# Designing a minibinder against a helix-turn-helix type 11 domain protein

The target was a helix-turn-helix type 11 domain-containing protein from Sphingobacteriia.

Target sequence: MVSANAHGISKFNGCQMKLLEQIERINRLHELIKHRRTGTPSQLAQRLNLSTSMVYKLIDELKLREAPIVYSRQMGTYFYSRSFQMKISIDFKTLTEEEMQG

Starting binder sequence: PRGFLAIFARRILRAAAPDAPPGERTRVTITWTVETEDGPRTETVTYVVYRNPRDPDEVIIERLPQ

Here is the predicted structure of the unmutated complex.
Amino acid sequence: MVSANAHGISKFNGCQMKLLEQIERINRLHELIKHRRTGTPSQLAQRLNLSTSMVYKLIDELKLREAPIVYSRQMGTYFYSRSFQMKISIDFKTLTEEEMQG
Amino acid sequence: PRGFLAIFARRILRAAAPDAPPGERTRVTITWTVETEDGPRTETVTYVVYRNPRDPDEVIIERLPQ
Repeated sequence: MVSANAHGISKFNGCQMKLLEQIERINRLHELIKHRRTGTPSQLAQRLNLSTSMVYKLIDELKLREAPIVYSRQMGTYFYSRSFQMKISIDFKTLTEEEMQG
Repeated sequence: PRGFLAIFARRILRAAAPDAPPGERTRVTITWTVETEDGPRTETVTYVVYRNPRDPDEVIIERLPQ
């Protein structure tokens, strides 16, 4: 392992993103798809304050988790082709105290 | 949920490494809930994140078994 931020592991959007902000962004993306309100990929990127490249990566990540995402050129939006619900949450605990819990 | 964790979450976990002495461990639990035909399905992945005591600029992430 290199001692610096190697292999192109760069900070998200040029700054360090909090995990909670990322989870909320993914949950917001889910709600936009569910309600067919994402817009085109570039419009969605603007709404999420992301690059278009990152939007594609997030869509791919959701598809890997079995989200049935389809893009409609006619409607200019992503949508779910079947009913789909999801939510992501995250928790932090310091392990020095957690050693006693398992 | 390997795809999310293999590509995206590792970058996020490295950025969220705790500001603690090198070697001190923080448990990070990510919960993903998906509605299925058989009702809600919850998947949980737990990581331990710490700075390498021999190289404090290096962040180490270990996935705990599920």

All structures and binding effects described here were computed, and none was measured.

## Variant 1

The first variant changed the binder by Phe4→Tyr, Arg11→Leu, Arg27→Ile and Glu58→Asp, and predicted affinity fell. The substitutions added a hydroxyl in the helix, removed positive charges from the helix and first strand, and shortened an acidic loop residue. Neither this variant nor the starting binder could be placed reliably on the target, so contacts could not explain the loss. The starting sequence remained the working design.

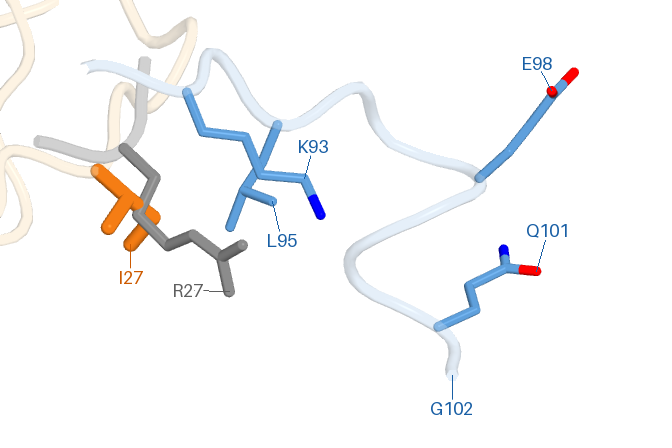
Arg27→Ile, with the old side chain in gray, the new one in orange, and target residues Lys93, Leu95, Glu98, Gln101 and Gly102 in blue. In every panel, a dashed line is a polar contact in that particular model; the text goes by what most predictions agree on, which may be fewer bonds.

## Variant 2

Phe4→Trp, Phe8→His, Arg27→Trp and Glu35→His together lowered predicted affinity. In the helix, one phenylalanine became bulkier and the other smaller and more polar, while the first strand traded charged side chains for rings. The binding geometry stayed uncertain, and the variant was dropped.

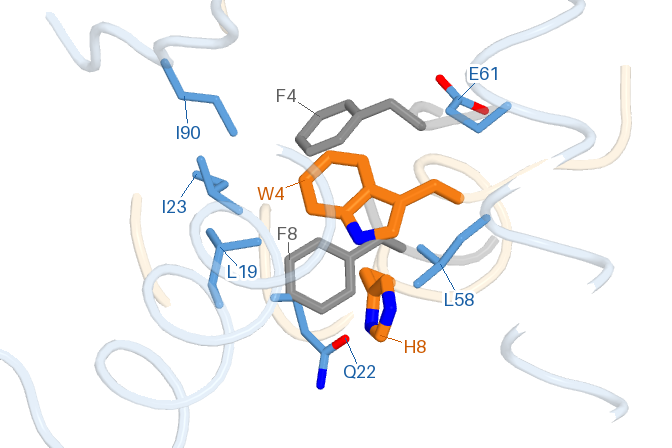
Phe4→Trp and Phe8→His near target Leu19, Gln22, Ile23, Leu58, Glu61 and Ile90, with the old binder overlaid on the new pose.

## Variant 3

With Ile12→Leu in the helix and Trp32→Lys in the first strand, predicted affinity fell. Leucine is a conservative replacement for isoleucine, whereas lysine puts a flexible, charged chain in place of a broad aromatic surface. Losing that surface may have mattered, but there was no dependable model of the complex to show it.

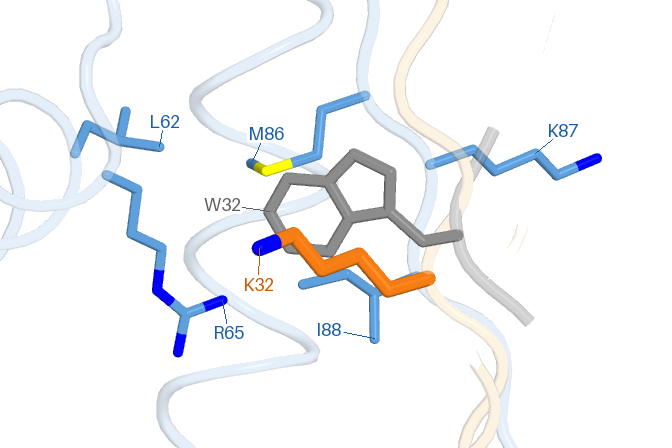
Trp32→Lys beside target Leu62, Arg65, Met86, Lys87 and Ile88.

## Variant 4

Pairing Gly3→Lys with Thr33→Met weakened predicted binding. The loop before the helix lost a flexible glycine, and the first strand lost a β-branched residue of the kind that favors sheets. Either could have affected the fold, although the uncertain placement left the cause open.

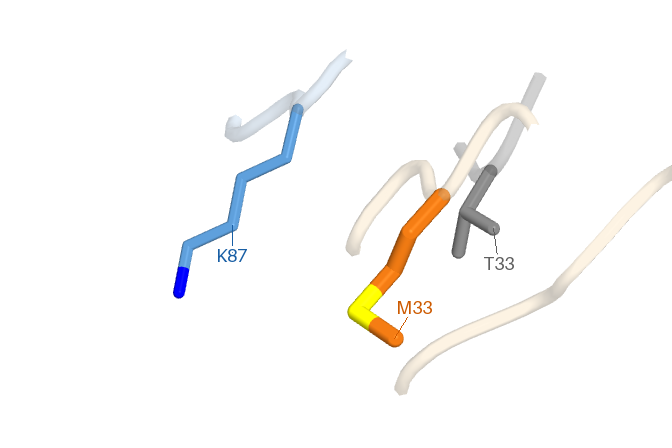
Thr33→Met next to the target's Lys87.

## Variant 5

Phe4→Tyr in the helix and Trp32→Met in the first strand brought predicted affinity down. Unlike lysine, methionine kept position 32 hydrophobic, so the size or shape of tryptophan may have counted too. This was a tentative reading, since position 4 also changed and no contacts could be assigned.

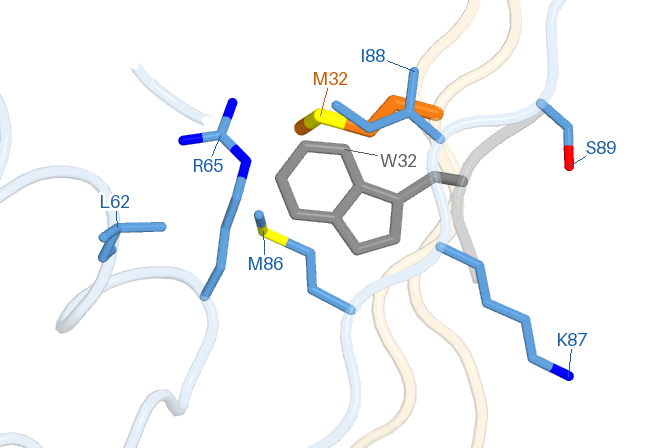
Trp32→Met among target Leu62, Arg65, Met86, Lys87, Ile88 and Ser89.

## Variant 6

Trp32→Lys returned, now with Asp57→His in a loop, and predicted affinity dropped. The binder again had no well-defined position. Tryptophan had now been replaced alongside three different substitutions, each time with a loss, which suggested it was worth keeping.

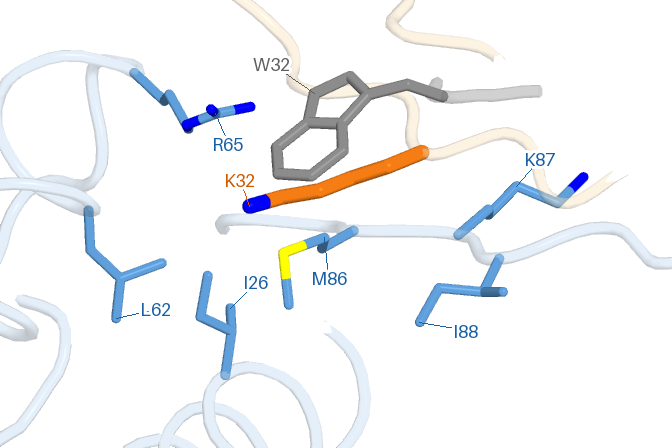
Trp32→Lys with target Ile26, Leu62, Arg65, Met86, Lys87 and Ile88.

## Variant 7

The first-strand substitutions Arg27→Asn and Thr29→His reduced predicted affinity. Asparagine is generally a poor strand former and threonine a good one, so the pair may have made the strand less stable. The modelled complex was too uncertain to offer an explanation at the interface.

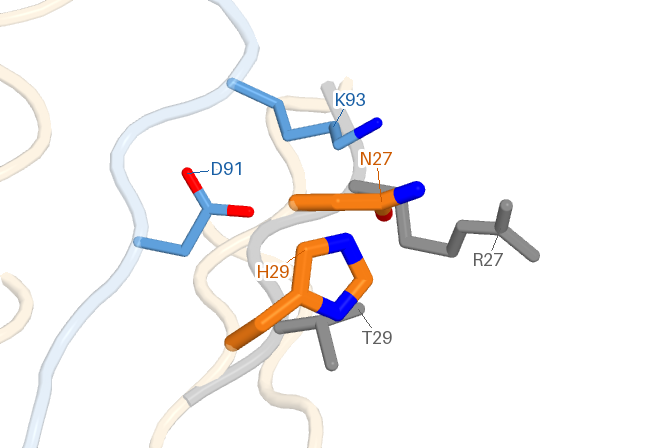
Arg27→Asn and Thr29→His near target Asp91 and Lys93, with the old binder superimposed on the new pose.

## Variant 8

When Arg25→Met was combined with Thr31→Leu, predicted affinity declined. Both introduced hydrophobic side chains, one in the first strand and one in the loop leading into it. The extra nonpolar surface did not settle the binder at any clear site.

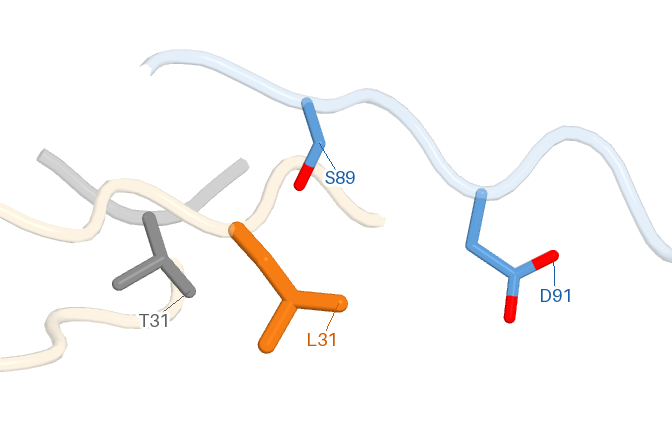
Thr31→Leu alongside target Ser89 and Asp91.

## Variant 9

Thr31→Ser and Glu35→Leu, both in the first strand, left predicted affinity about the same. Unlike the working design, however, this variant had identifiable contacts. The backbone of Ser31 hydrogen-bonded to that of target Ser89, while Leu35 paired the same way with target Gln85 and also rested against it.

The pattern suggested two strands lying side by side. Such pairing uses main-chain atoms, so it said little about which side chains were best. The starting sequence stayed on as the working design.

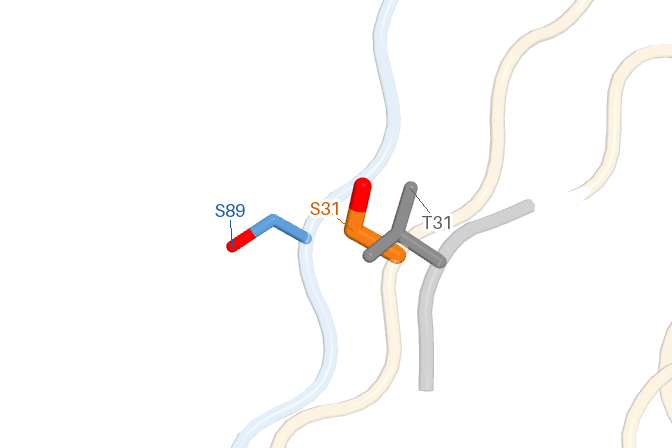
Thr31→Ser opposite the target's Ser89.

## Variant 10

Gly3→Gln in the opening loop and Glu35→Met in the first strand produced a fall in predicted affinity. Methionine removed the same negative charge that leucine had in variant 9, yet no reliable arrangement emerged. Neutralizing position 35 evidently did not guarantee one.

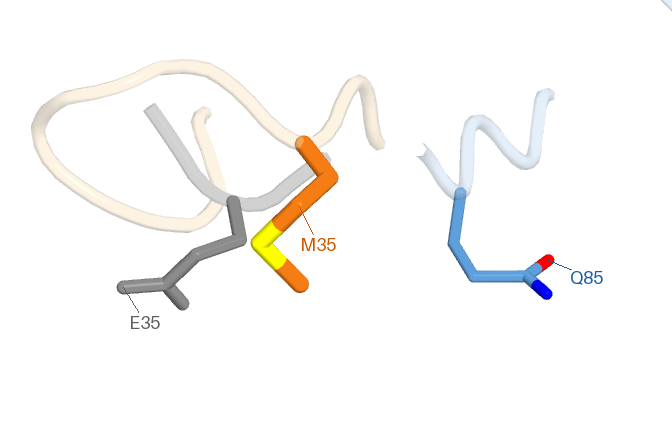
Glu35→Met near target Gln85, with the old binder aligned to the new pose.

## Variant 11

After Arg27→Asp and Thr33→Gln, predicted affinity was lower. The first strand had a charge reversed and lost a threonine. As in variant 7, a weaker tendency to form a strand was plausible, but there were no trustworthy contacts to compare.

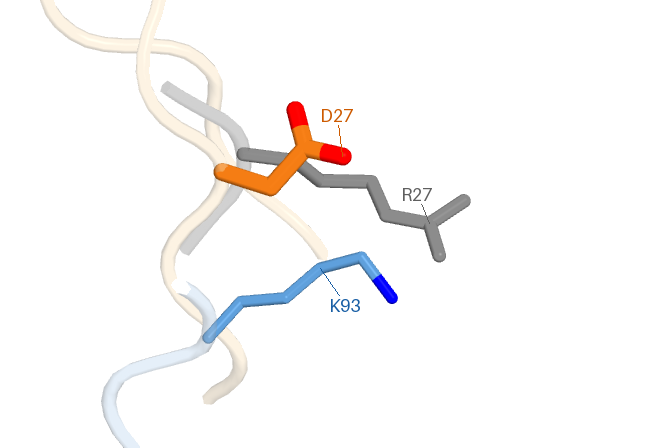
Arg27→Asp near target Lys93, with the old binder overlaid on the new pose.

## Variant 12

Phe8→His, Ile12→Leu and Arg14→Leu in the helix, plus Thr29→Gln in the first strand, decreased predicted affinity. The helix became more polar at position 8 and more hydrophobic at position 14. With the binding mode unresolved, no single substitution could be blamed, and the working design was unchanged.

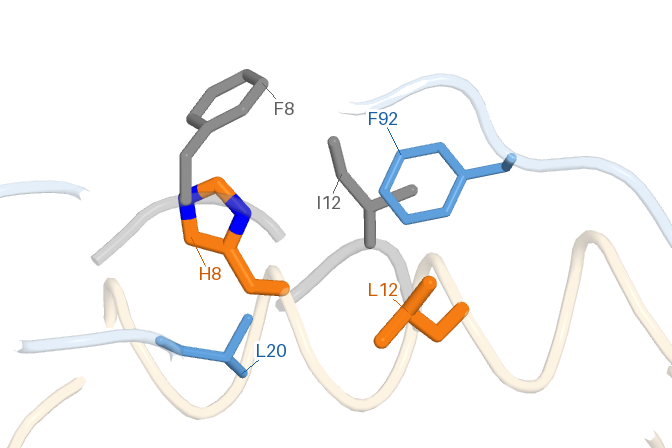
Ile12→Leu and Phe8→His with target Leu20 and Phe92, the old binder superimposed on the new pose.

## Variant 13

Thr26→Glu and Thr36→Asp raised predicted affinity sharply. Where the starting binder had no clear placement, this one made contacts at both ends of its first strand. At the beginning, Glu26 hydrogen-bonded to target Gln16 and Thr94 and packed against Thr94. In the loop past the far end, Asp36 lay against target Phe84.

Glutamate reaches farther than threonine, and its carboxylate accepts hydrogen bonds readily. By linking a target helix (Gln16) with a target strand (Thr94), it may have helped fix the binder's position. The gain belonged to the pair, though, and both substitutions entered the working design.

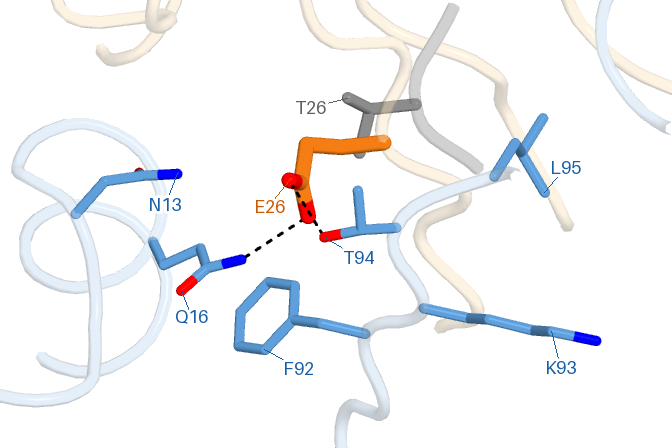
Thr26→Glu among target Asn13, Gln16, Phe92, Lys93, Thr94 and Leu95.

## Variant 14

Ala15→Pro, Glu26→Thr, Asn52→Asp and Glu62→Arg sent predicted affinity steeply down. Back at threonine, position 26 lost its hydrogen bonds to target Gln16 and Thr94 and leaned on Phe92 instead. In the helix, Ala15 had grazed target Lys18, but proline made no lasting contact. Binder Asp19 also left target Gly14 and Lys18, and binder Phe8 left target Ile88. Positions 52, in a loop, and 62, in the third strand, had no consistent contact before or after.

The result fitted an anchoring role for Glu26. But proline tends to break helices, and the contacts lost along the helix made it an equally reasonable suspect. None of these substitutions was kept.

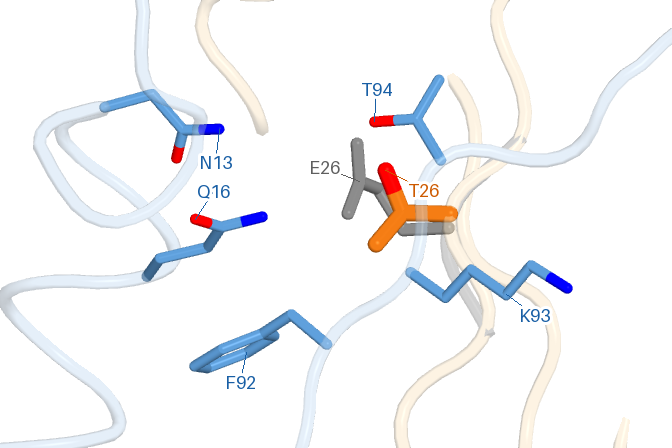
Glu26→Thr with target Asn13, Gln16, Phe92, Lys93 and Thr94.

## Variant 15

Combining Phe8→Trp with Thr29→His caused a large fall in predicted affinity. In the working design, Phe8 reached from the helix into a hydrophobic patch formed by target Ile23, Ile26 and Ile88, while Thr29 paired through its backbone with target Asp91. The variant could no longer be placed with confidence and was set aside. Tryptophan may have been too bulky for the patch, or histidine may have supported the strand less well than threonine.

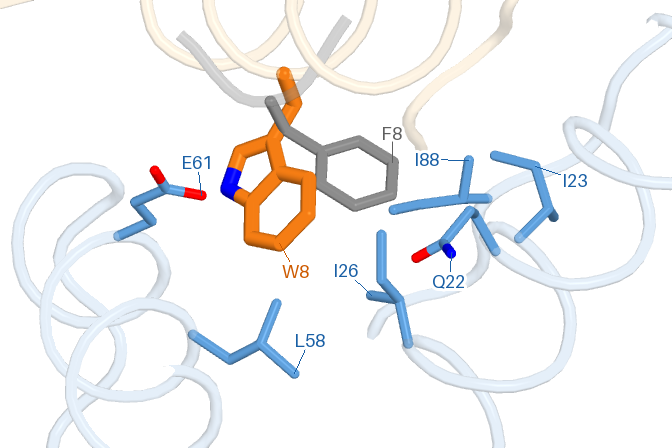
Phe8→Trp amid target Gln22, Ile23, Ile26, Leu58, Glu61 and Ile88.

## Variant 16

With Ile12→Leu, Ala15→Asp, Arg27→Gln and Tyr47→Phe, predicted affinity rose. Arg27 had held its positive charge close to target Lys93. Glutamine kept the backbone hydrogen bond to Lys93 and the packing against Lys93 and Leu95, probably while relieving that repulsion.

In the helix, Ile12 had touched target Leu19 and Gln22. Leu12 gave up Leu19, stayed against Gln22 and hydrogen-bonded to it through the binder's backbone. Asp15 replaced alanine's glancing contact with a backbone hydrogen bond to target Lys18, whose positive charge may also have suited an acidic neighbor. Position 47, in the second strand, made no persistent target contact in either form.

Packing shifted elsewhere too. Binder Pro1 and Phe4 gained target Leu64, with Phe4 leaving Leu62 and Ile88, and binder Phe8 exchanged target Ile23 for Glu61. No substitution could be credited alone, and all four were carried into the working design.

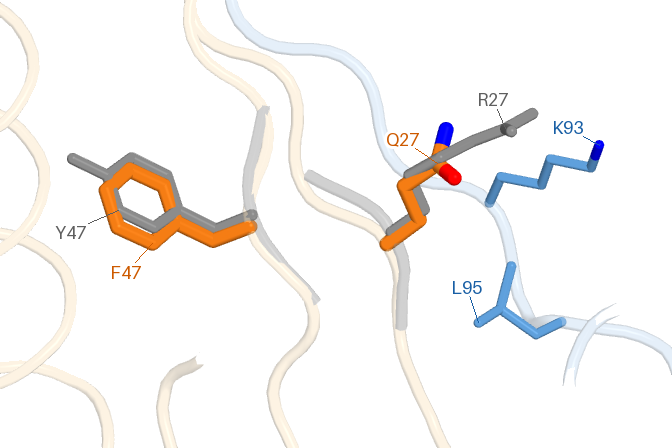
Arg27→Gln and Tyr47→Phe, shown with target Lys93 and Leu95.

## Variant 17

Phe8→His and Gln27→Phe cut predicted affinity substantially. Phe8 had packed against target Ile26, Glu61 and Ile88, whereas histidine offered only a hydrogen bond to Glu61. The binder also lost the contact from Pro1 to target Leu64 and the backbone hydrogen bonds from Leu12 and Asp15 to target Gln22 and Lys18.

Phe27 preserved the backbone pairing with target Lys93 and packed against Leu95 and Met100. Nearby, binder Gly23 gained a backbone hydrogen bond with target Glu97, and binder Glu24 met target Thr94. These additions apparently could not make up for a loosened helix, perhaps because histidine was too polar for the isoleucine patch. The working design kept Phe8 and Gln27.

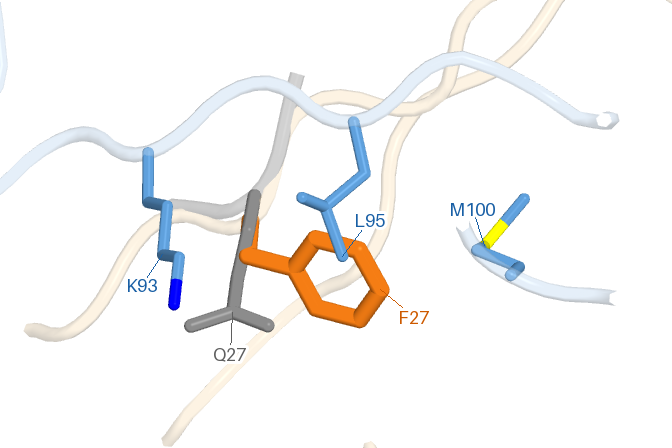
Gln27→Phe beside target Lys93, Leu95 and Met100.

## Variant 18

Asp19→Glu and Thr33→Trp made no appreciable difference to predicted affinity. At the end of the helix, glutamate touched target Gly14 and Cys15 just as aspartate had. In the strand, Trp33 retained threonine's backbone pairing with target Lys87 and added packing against Gln85 and Met86. Binder Asp15 also came against target Gln22. The contacts did not explain why this added packing brought no gain, and neither substitution was adopted.

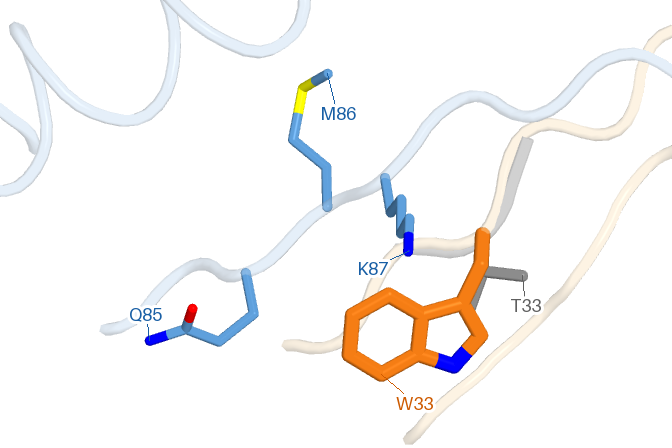
Thr33→Trp alongside target Gln85, Met86 and Lys87.

## The final design

The best design was variant 16, which carried Ile12→Leu, Ala15→Asp, Thr26→Glu, Arg27→Gln, Thr36→Asp and Tyr47→Phe. Its predicted affinity was far above that of the starting binder, and its interface was modelled with confidence.

Final binder sequence: PRGFLAIFARRLLRDAAPDAPPGEREQVTITWTVEDEDGPRTETVTFVVYRNPRDPDEVIIERLPQ

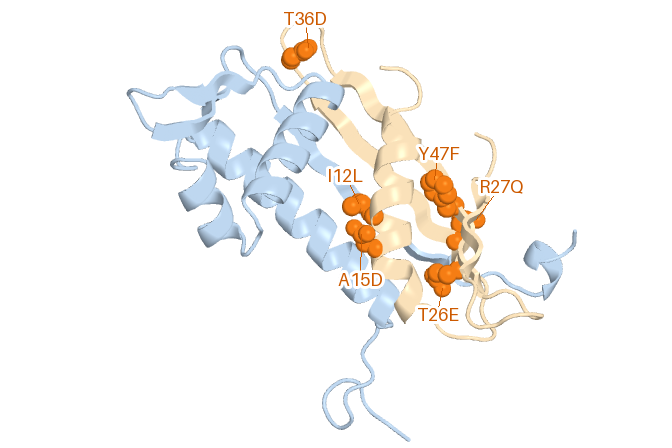
The whole final complex, with the target in pale blue, the binder in pale orange and the side chains that differ from the start as orange spheres.

## What this target wants from a binder

The predictions favored a strand paired along the target's own, with a helix packed beside it. Binder residues 25, 27, 29, 31, 33 and 35 formed an antiparallel ladder of backbone hydrogen bonds running from target Leu95 to Gln85. Between those rungs, hydrophobic side chains supplied packing: binder Val28 and Ile30 met target Ile90, and the large ring of binder Trp32 lay against target Leu62, Arg65, Met86 and Ile88.

On the binder's helix, the favored pattern was phenylalanine at position 8 against target Ile26 and Ile88, another at position 4 against target Leu64, and aliphatic residues at 12, 13 and 16 along the target helix bearing Leu19 and Gln22.

Polar residues completed the modelled interface. The best design had a long hydrogen-bond acceptor at binder position 26 for target Gln16 and Thr94, and a neutral side chain at 27 beside target Lys93. Binder Arg11, Arg41 and Glu43 formed salt bridges with target Glu61, Glu66 and Arg65, respectively. The case for binder Asp36 was less clear, since it ended up near the like charge of target Glu66.

Because substitutions always came in groups, these preferences remained inferences. With that limit, the predictions argued against histidine or tryptophan at position 8, proline within the helix, shortening Glu26 to threonine, and replacing Trp32. They favored keeping helix and strand engaged together over simply adding bulk along the strand.